The target is the B5 domain of the phenylalanine-tRNA ligase beta subunit from Archaeoglobus fulgidus. The site is a patch of loops bordered by helix and strand residues, and the binder is an antibody Fv. All structures and binding effects here are model predictions, with no assay behind them.

Target sequence: LDVRFMEVDVDEVNSLLGLSLSAEEIKESLEKMRFSCEIEGEKLKVGIPPYRADIMHEWDVIEDVAIGYGYENITP

Starting design: VH: EVQLVESGGGLVQPGRSLRLSCTASGFTFEKYIMSWVRQAPGKGLEWVAEIWDKDSGYHTEYAESVKGRFTISRDDSKSIVYLQMNSLRTEDTALYYCTRINFDFSRSGDDMITGMDVWGKGTTVTVSS VL: DIQMTQSPSSVSASVGDRVTITCRASQSISNYFNWYQQKPGKAPKLLIYAASTLQSGVPSRFSGSGSGTDFTLTISSLQPEDFASYFCQQWFSLPPTFGGGTKVEME

Folding the sequences together gives this model.
Amino acid sequence: LDVRFMEVDVDEVNSLLGLSLSAEEIKESLEKMRFSCEIEGEKLKVGIPPYRADIMHEWDVIEDVAIGYGYENITP
Amino acid sequence: EVQLVESGGGLVQPGRSLRLSCTASGFTFEKYIMSWVRQAPGKGLEWVAEIWDKDSGYHTEYAESVKGRFTISRDDSKSIVYLQMNSLRTEDTALYYCTRINFDFSRSGDDMITGMDVWGKGTTVTVSS
Amino acid sequence: DIQMTQSPSSVSASVGDRVTITCRASQSISNYFNWYQQKPGKAPKLLIYAASTLQSGVPSRFSGSGSGTDFTLTISSLQPEDFASYFCQQWFSLPPTFGGGTKVEME
């Protein structure tokens, strides 16, 4: 079992997506994509499912935040 | 010989509670995500809840329609998953299936992606005045 | 939530016919997509996972194709035991969602 971990900054998520999500809202969004997620201050420790070979960078995880949050909730 | 057996269904009045049980055998229960899926009479399938494996911290997720009313839990020592259903409504009437979600974490990426590969026979919950 | 739109809702067919069922996701789900078969009074049975991979014990007359948003289940030559309902499912994101089903029934 090779669960990969990435650190994700709350500020980076919000800057990239144009939102004001709390760390808890980001965690909930990622858990909808079956990432494990632990809040550590201003950052989240994100466990990436081994079957997600397409997740290579922090921004790939941030894209999944958008998916889990719901695109209909983002686009004006 | 992988098997899931549900029990605990019945006829109850709205607002009452039921607890469903699902007993698993024939596989290493603690390594799997377990889930409940329901099917109202003559209707399609609706996912209800899931509980993740031990190594993933027993995280739980719920369908919006049951959030706050239903609680999924598991006892790995007994290989049982439970669904506590409180504040039952008539729209909760359905056949409730226990399922195993298989995410094979072997080193072969192509073989890691499966789905609900084992289902029980279901247990019927009828919520009626 | 990701909507799974399945068509047709029913098919009347004869033994030996080629049957095609389609399912469309409301957004890309890559290949995190399954097909299930359900006979009356029975639990669903996993038929195809990862869009195109047959589950163990499933006859080769069943095949799946597609990626992204458009998926197809094909039964190349319908057999008497294939009269059943078929459901698609995405498991890309929670909640996992199912299509409305396709009933394949004897003509």

Numbering is sequential along each chain. Binder residues are marked VH or VL, and unmarked residues belong to the target. Each mutant is built on and compared with the working design, the best one so far.

## Mutant 1: VH H59R

VH H59, in CDR-H2, rests against E31. Changing it to arginine leaves predicted binding about the same, and the substitution is not kept. The arginine hydrogen-bonds to the backbone of R34 and F35 and lies against R34, while VH E61 is no longer near the like-charged E31. However, VH W52 loses its contact with F35, so the changes may cancel out.

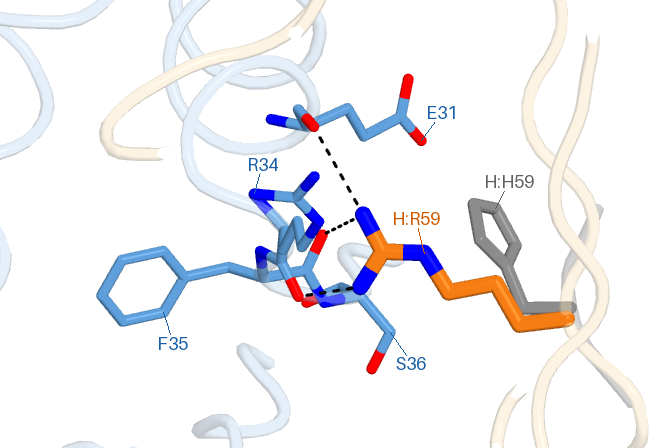
VH H59R, with the old side chain in gray, the new one in orange, and target E31, R34, F35 and S36 in blue. Only one of the repeated predictions is pictured each time, with dashes for its possible hydrogen bonds; the discussion ignores those that don't recur across predictions.

## Mutant 2: VH F103Q and VL L94D

VH F103 in CDR-H3 contacts R34 and Y51. VL L94 in CDR-L3 sits against K32 and R34, with a backbone-to-backbone hydrogen bond to K32. Substituting glutamine and aspartate, respectively, is computed to be unfavorable. No reliable pose emerges, but both substitutions remove hydrophobic surface that probably covers the long side chain of R34.

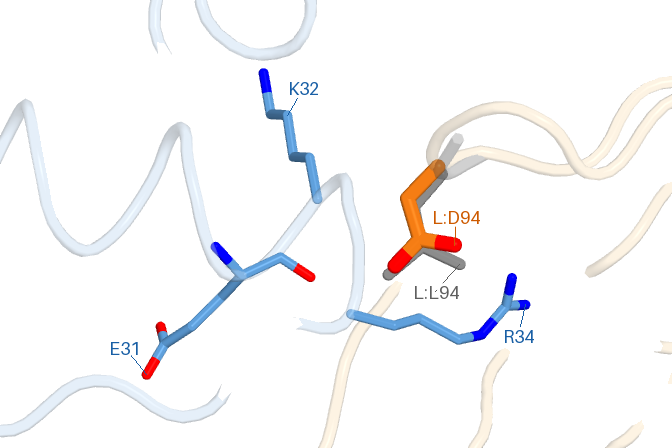
VL L94D overlaid on the earlier pose, beside target E31, K32 and R34.

## Mutant 3: VH W52R

The tryptophan at VH 52, in CDR-H2, lies across R34, F35 and S36. With arginine in its place, the mutant is a poorer predicted binder. Its contacts are uncertain, though exchanging a broad aromatic face for a positive charge next to R34 plausibly costs packing and adds repulsion.

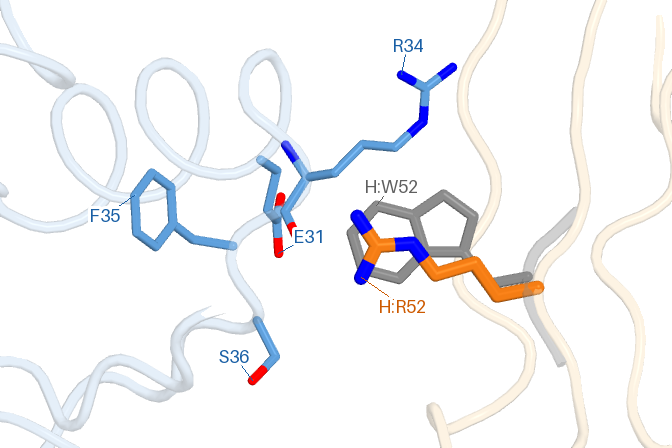
VH W52R overlaid on the earlier pose, with target E31, R34, F35 and S36.

## Mutant 4: VL S93D

VL S93, in CDR-L3, only grazes K32 and M33. Aspartate here is predicted to impair binding. A nearby lysine does not guarantee a salt bridge, and the carboxylate may have to shed water without finding a partner, although there is no dependable structure to check this against.

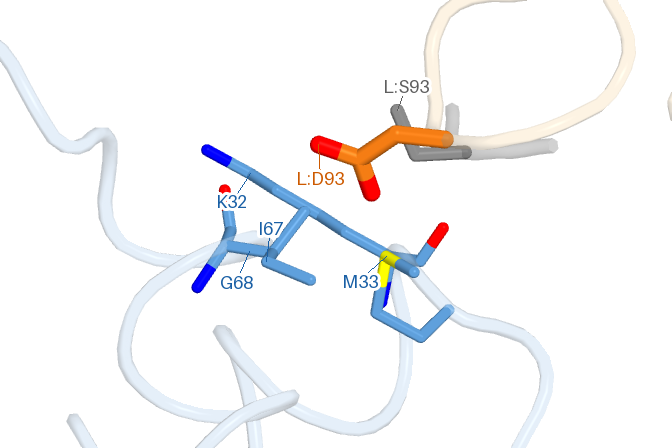
VL S93D overlaid on the earlier pose, near target K32, M33, I67 and G68.

## Mutant 5: VL Y32V and VL F92H

VL Y32 in CDR-L1 makes marginal contact with R52, while VL F92 in CDR-L3 leans on M33 and I67. Replacing them with valine and histidine gives a predicted loss. The more polar histidine may suit that hydrophobic patch less well, but the pose is unresolved and either substitution could be responsible.

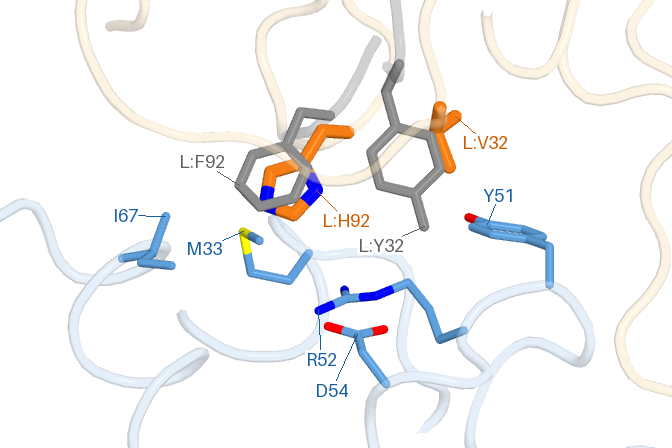
VL F92H and VL Y32V with target M33, Y51, R52, D54 and I67.

## Mutant 6: VH H59E and VL F92A

Glutamate replaces the histidine touching E31, and alanine replaces the ring covering M33 and I67. The combination is computed to be unfavorable. Without a trustworthy pose, two explanations remain open: the new acid may repel E31, and alanine is probably too short to reach the hydrophobic patch.

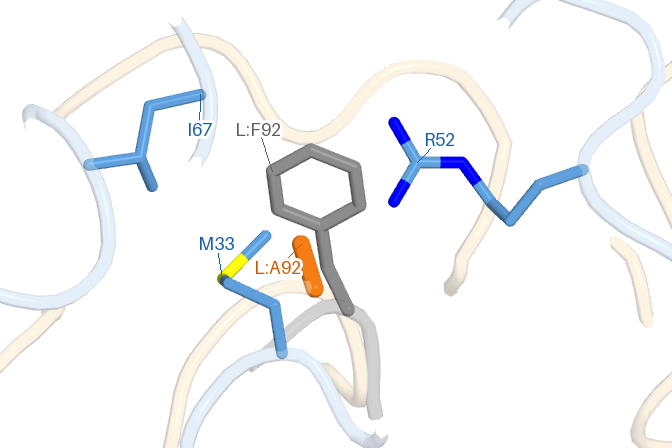
VL F92A overlaid on the earlier pose, with target M33, R52 and I67.

## Mutant 7: VH E50D

VH E50, in CDR-H2, forms a salt bridge with R34. Aspartate keeps the charge but is one methylene shorter. The result is a predicted loss. The new geometry is unclear, but reach probably matters, with the shorter acid struggling to meet the guanidinium group of R34.

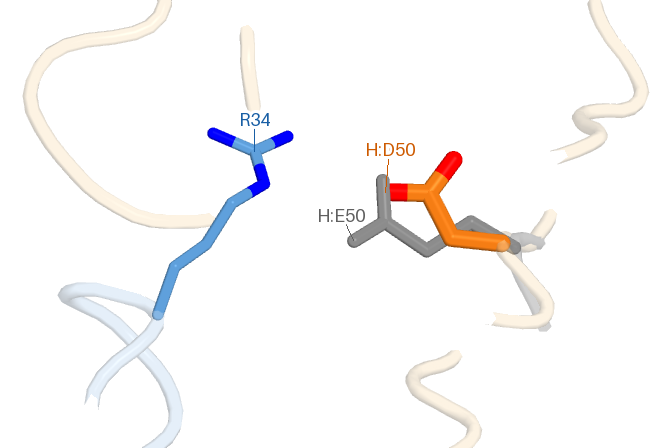
VH E50D overlaid on the earlier pose, next to target R34.

## Mutant 8: VL L94A

This substitution trims the leucine lying against K32 and R34 to a methyl group. It is predicted to impair binding. Alanine could in principle keep the backbone hydrogen bond to K32, so the leucine side chain itself seems to contribute, though the mutant cannot be placed with confidence.

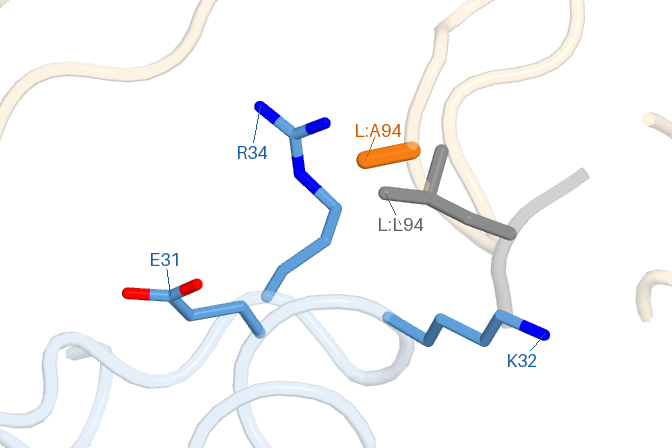
VL L94A beside target E31, K32 and R34.

## Mutant 9: VL L94F and VL P96R

The same leucine becomes phenylalanine, and VL P96, a CDR-L3 residue that just brushes R34, becomes arginine. This mutant is a poorer predicted binder, so the starting sequence remains the working design. Its pose is uncertain: the ring may fit badly against K32 and R34, the added positive charge may repel R34, or both.

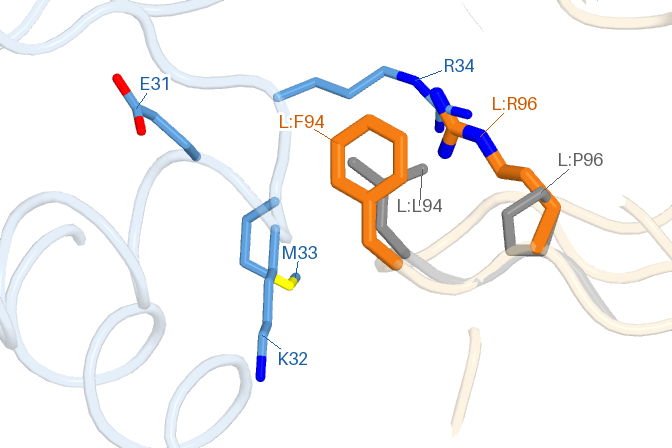
VL L94F and VL P96R overlaid on the earlier pose, with target E31, K32, M33 and R34.

## Mutant 10: VH H59R and VL Y32I

Arginine again replaces the histidine against E31, and isoleucine replaces the tyrosine at the edge of R52. Together they give a predicted gain, and both enter the working design.

The pose shifts. VH R59 hydrogen-bonds to the backbone of E31 and F35, VL I32 settles against Y51, and VL F92 picks up R52, while VH W52 loses F35. Since VH H59R alone is neutral, the isoleucine appears to make the difference, either by itself or in cooperation with the arginine. Its compact hydrophobic side chain may let VL sit more snugly around Y51.

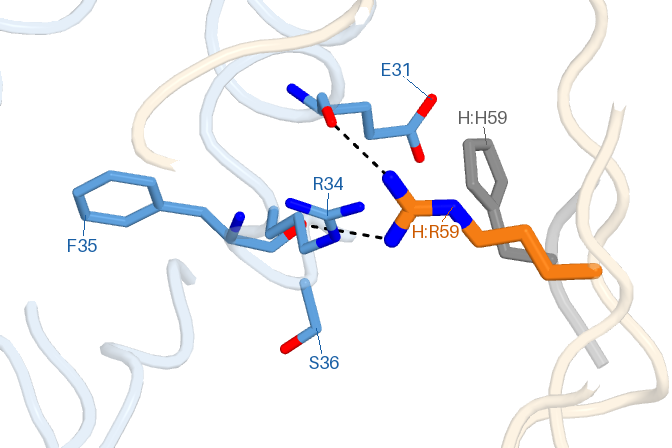
VH H59R with target E31, R34, F35 and S36.

## Mutant 11: VH E50T and VL L94S

Threonine replaces the glutamate paired with R34, and serine replaces the leucine against K32 and R34. The predicted loss relative to the new working design is large. No clear pose is available, but these small polar residues probably deprive R34 of its charge partner and some hydrophobic cover at once.

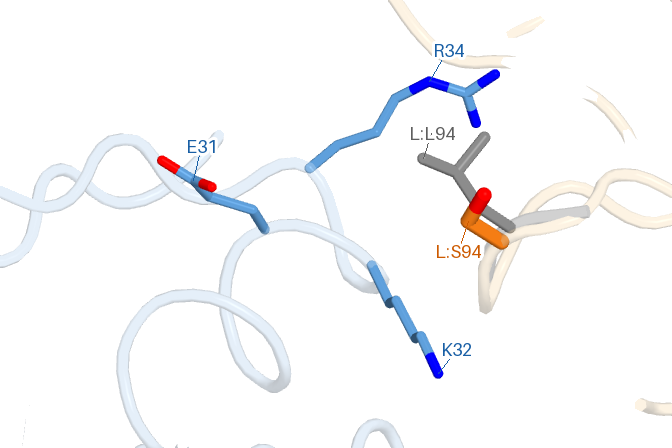
VL L94S overlaid on the earlier pose, near target E31, K32 and R34.

## Mutant 12: VL S93D

In the current working design, VL S93 sits directly against M33. Aspartate in this setting is computed to be strongly unfavorable. Its placement is unknown, but a charge pressed against methionine would be costly, and the closer contact may explain why the penalty exceeds that in mutant 4.

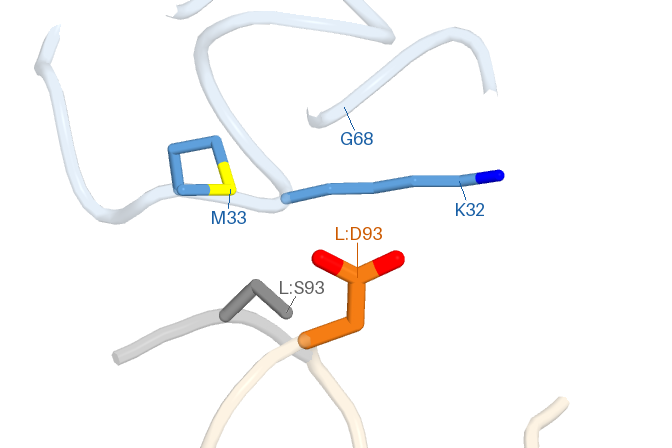
VL S93D with target K32, M33 and G68.

## Mutant 13: VH I113Y and VL L94E

VH I113, in CDR-H3, contacts Y51 and becomes tyrosine, while the leucine against K32 and R34 becomes glutamate. The mutant is a far poorer predicted binder, with no well-defined pose. Tyrosine might crowd Y51, and glutamate may be no substitute for leucine's packing despite its basic neighbors. The two effects cannot be separated.

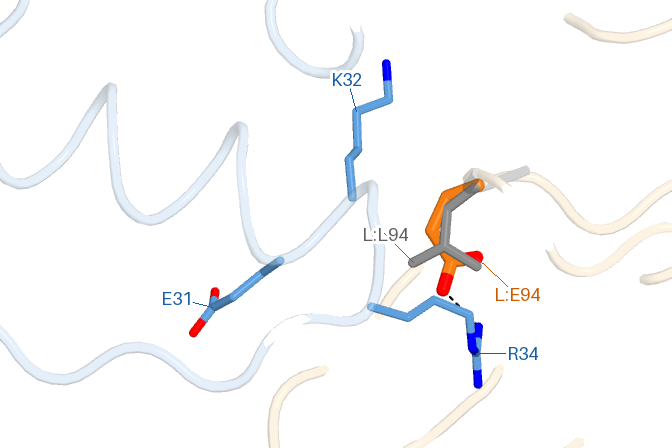
VL L94E beside target E31, K32 and R34.

## Mutant 14: VH D104N and VH F105W

Both positions lie in CDR-H3, where VH D104 has no consistent target contact and VH F105 now only skims P50. Changing them to asparagine and tryptophan is predicted to improve binding, and both are carried forward.

VH W105 spreads over L1, V3 and P50, and VH F103 also gains contact with P50. The larger indole plausibly reaches nonpolar surface that phenylalanine misses. Removing the charge at VH 104 could also affect the loop, so neither substitution gets sole credit.

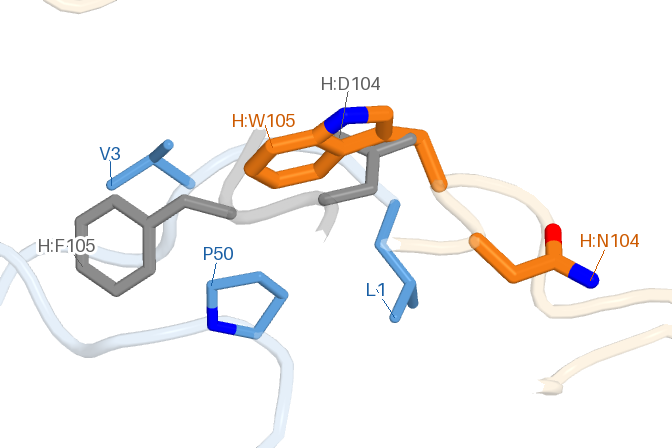
VH F105W and VH D104N, with the old binder overlaid on the new pose, near target L1, V3 and P50.

## Mutant 15: VL P96D

The CDR-L3 proline in glancing contact with R34 becomes aspartate. This gives a large predicted gain and joins the working design.

VL D96 forms a salt bridge with R34, which is now held by acids from both VH and VL. That pairing is the likeliest reason for the gain. Nearby contacts also rearrange: VH R59 trades its hydrogen bond to the E31 backbone for a salt bridge with the side chain, VH W105 gains F35 and S36, and both VH F103 and VH W105 lose P50.

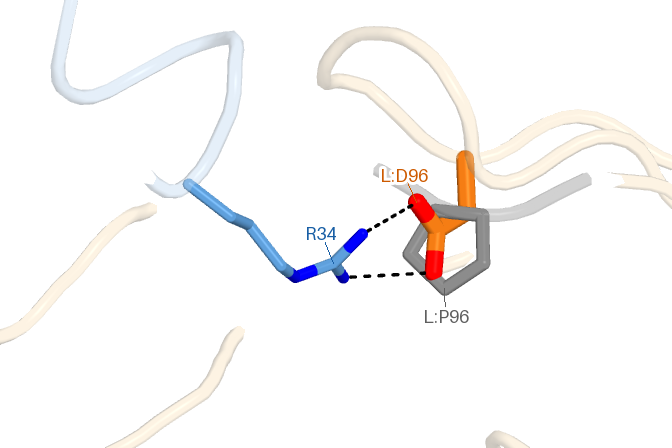
VL P96D next to target R34.

## Mutant 16: VH E50R and VH R107L

Arginine replaces the VH glutamate bridging to R34, and leucine replaces VH R107, a CDR-H3 residue that lightly touches L1 and D2. The pair is predicted to impair binding severely and is not kept. Charge reversal beside R34 is the more plausible cause, although no reliable pose confirms it and the leucine is not tested alone.

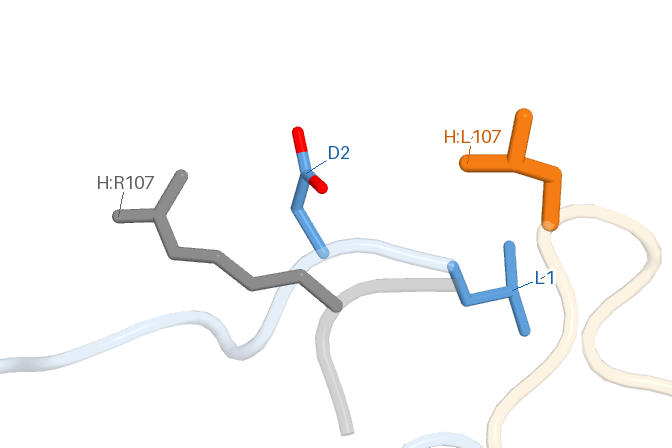
VH R107L overlaid on the earlier pose, near target L1 and D2.

## The resulting design and what the target wants

Mutant 15 is the best overall and a far better predicted binder than the start, with a confidently modelled interface. It carries VH H59R, VH D104N, VH F105W, VL Y32I and VL P96D.

Final design: VH: EVQLVESGGGLVQPGRSLRLSCTASGFTFEKYIMSWVRQAPGKGLEWVAEIWDKDSGYRTEYAESVKGRFTISRDDSKSIVYLQMNSLRTEDTALYYCTRINFNWSRSGDDMITGMDVWGKGTTVTVSS VL: DIQMTQSPSSVSASVGDRVTITCRASQSISNIFNWYQQKPGKAPKLLIYAASTLQSGVPSRFSGSGSGTDFTLTISSLQPEDFASYFCQQWFSLPDTFGGGTKVEME

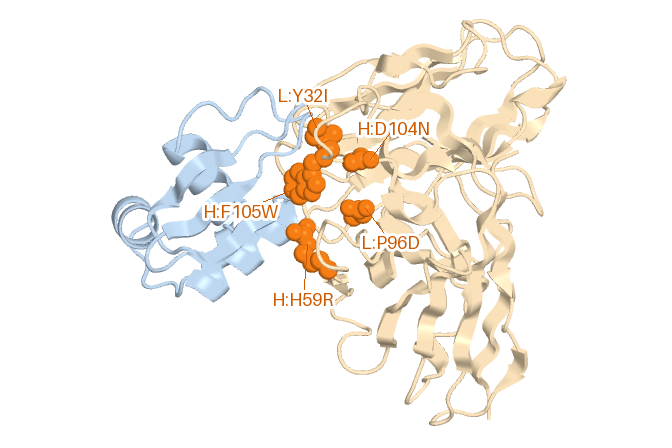
The final complex, with the target in pale blue, the binder in pale orange and side chains that differ from the start as orange spheres.

Above all, the predictions favor a pocket built around R34. Glutamate at VH 50 and aspartate at VL 96 meet its charge, VH W52 and VL L94 flank it, and VL W91 adds a backbone hydrogen bond. Leucine is preferred at VL 94, where every mutant carrying a replacement is a poorer predicted binder, though only alanine is tested alone.

Around that pocket, the predictions favor hydrophobic side chains. VH F103, VH I113, VL I32 and VL W91 gather around Y51, and VL F92 covers M33, R52 and I67. Tryptophan at VH 105 spans V3, F35, S36 and G47 through P49. Arginine at VH 59 pairs with E31 and the F35 backbone, although it brings no predicted gain by itself in the starting design.

The computed results argue against shortening or removing the acid at VH 50, placing positive charge beside R34, and making the packing residues smaller and more polar. They also favor keeping neutral serine over aspartate at VL 93. Negative charge appears to help where it can pair directly with R34, and is best avoided where it faces M33 or replaces hydrophobic packing.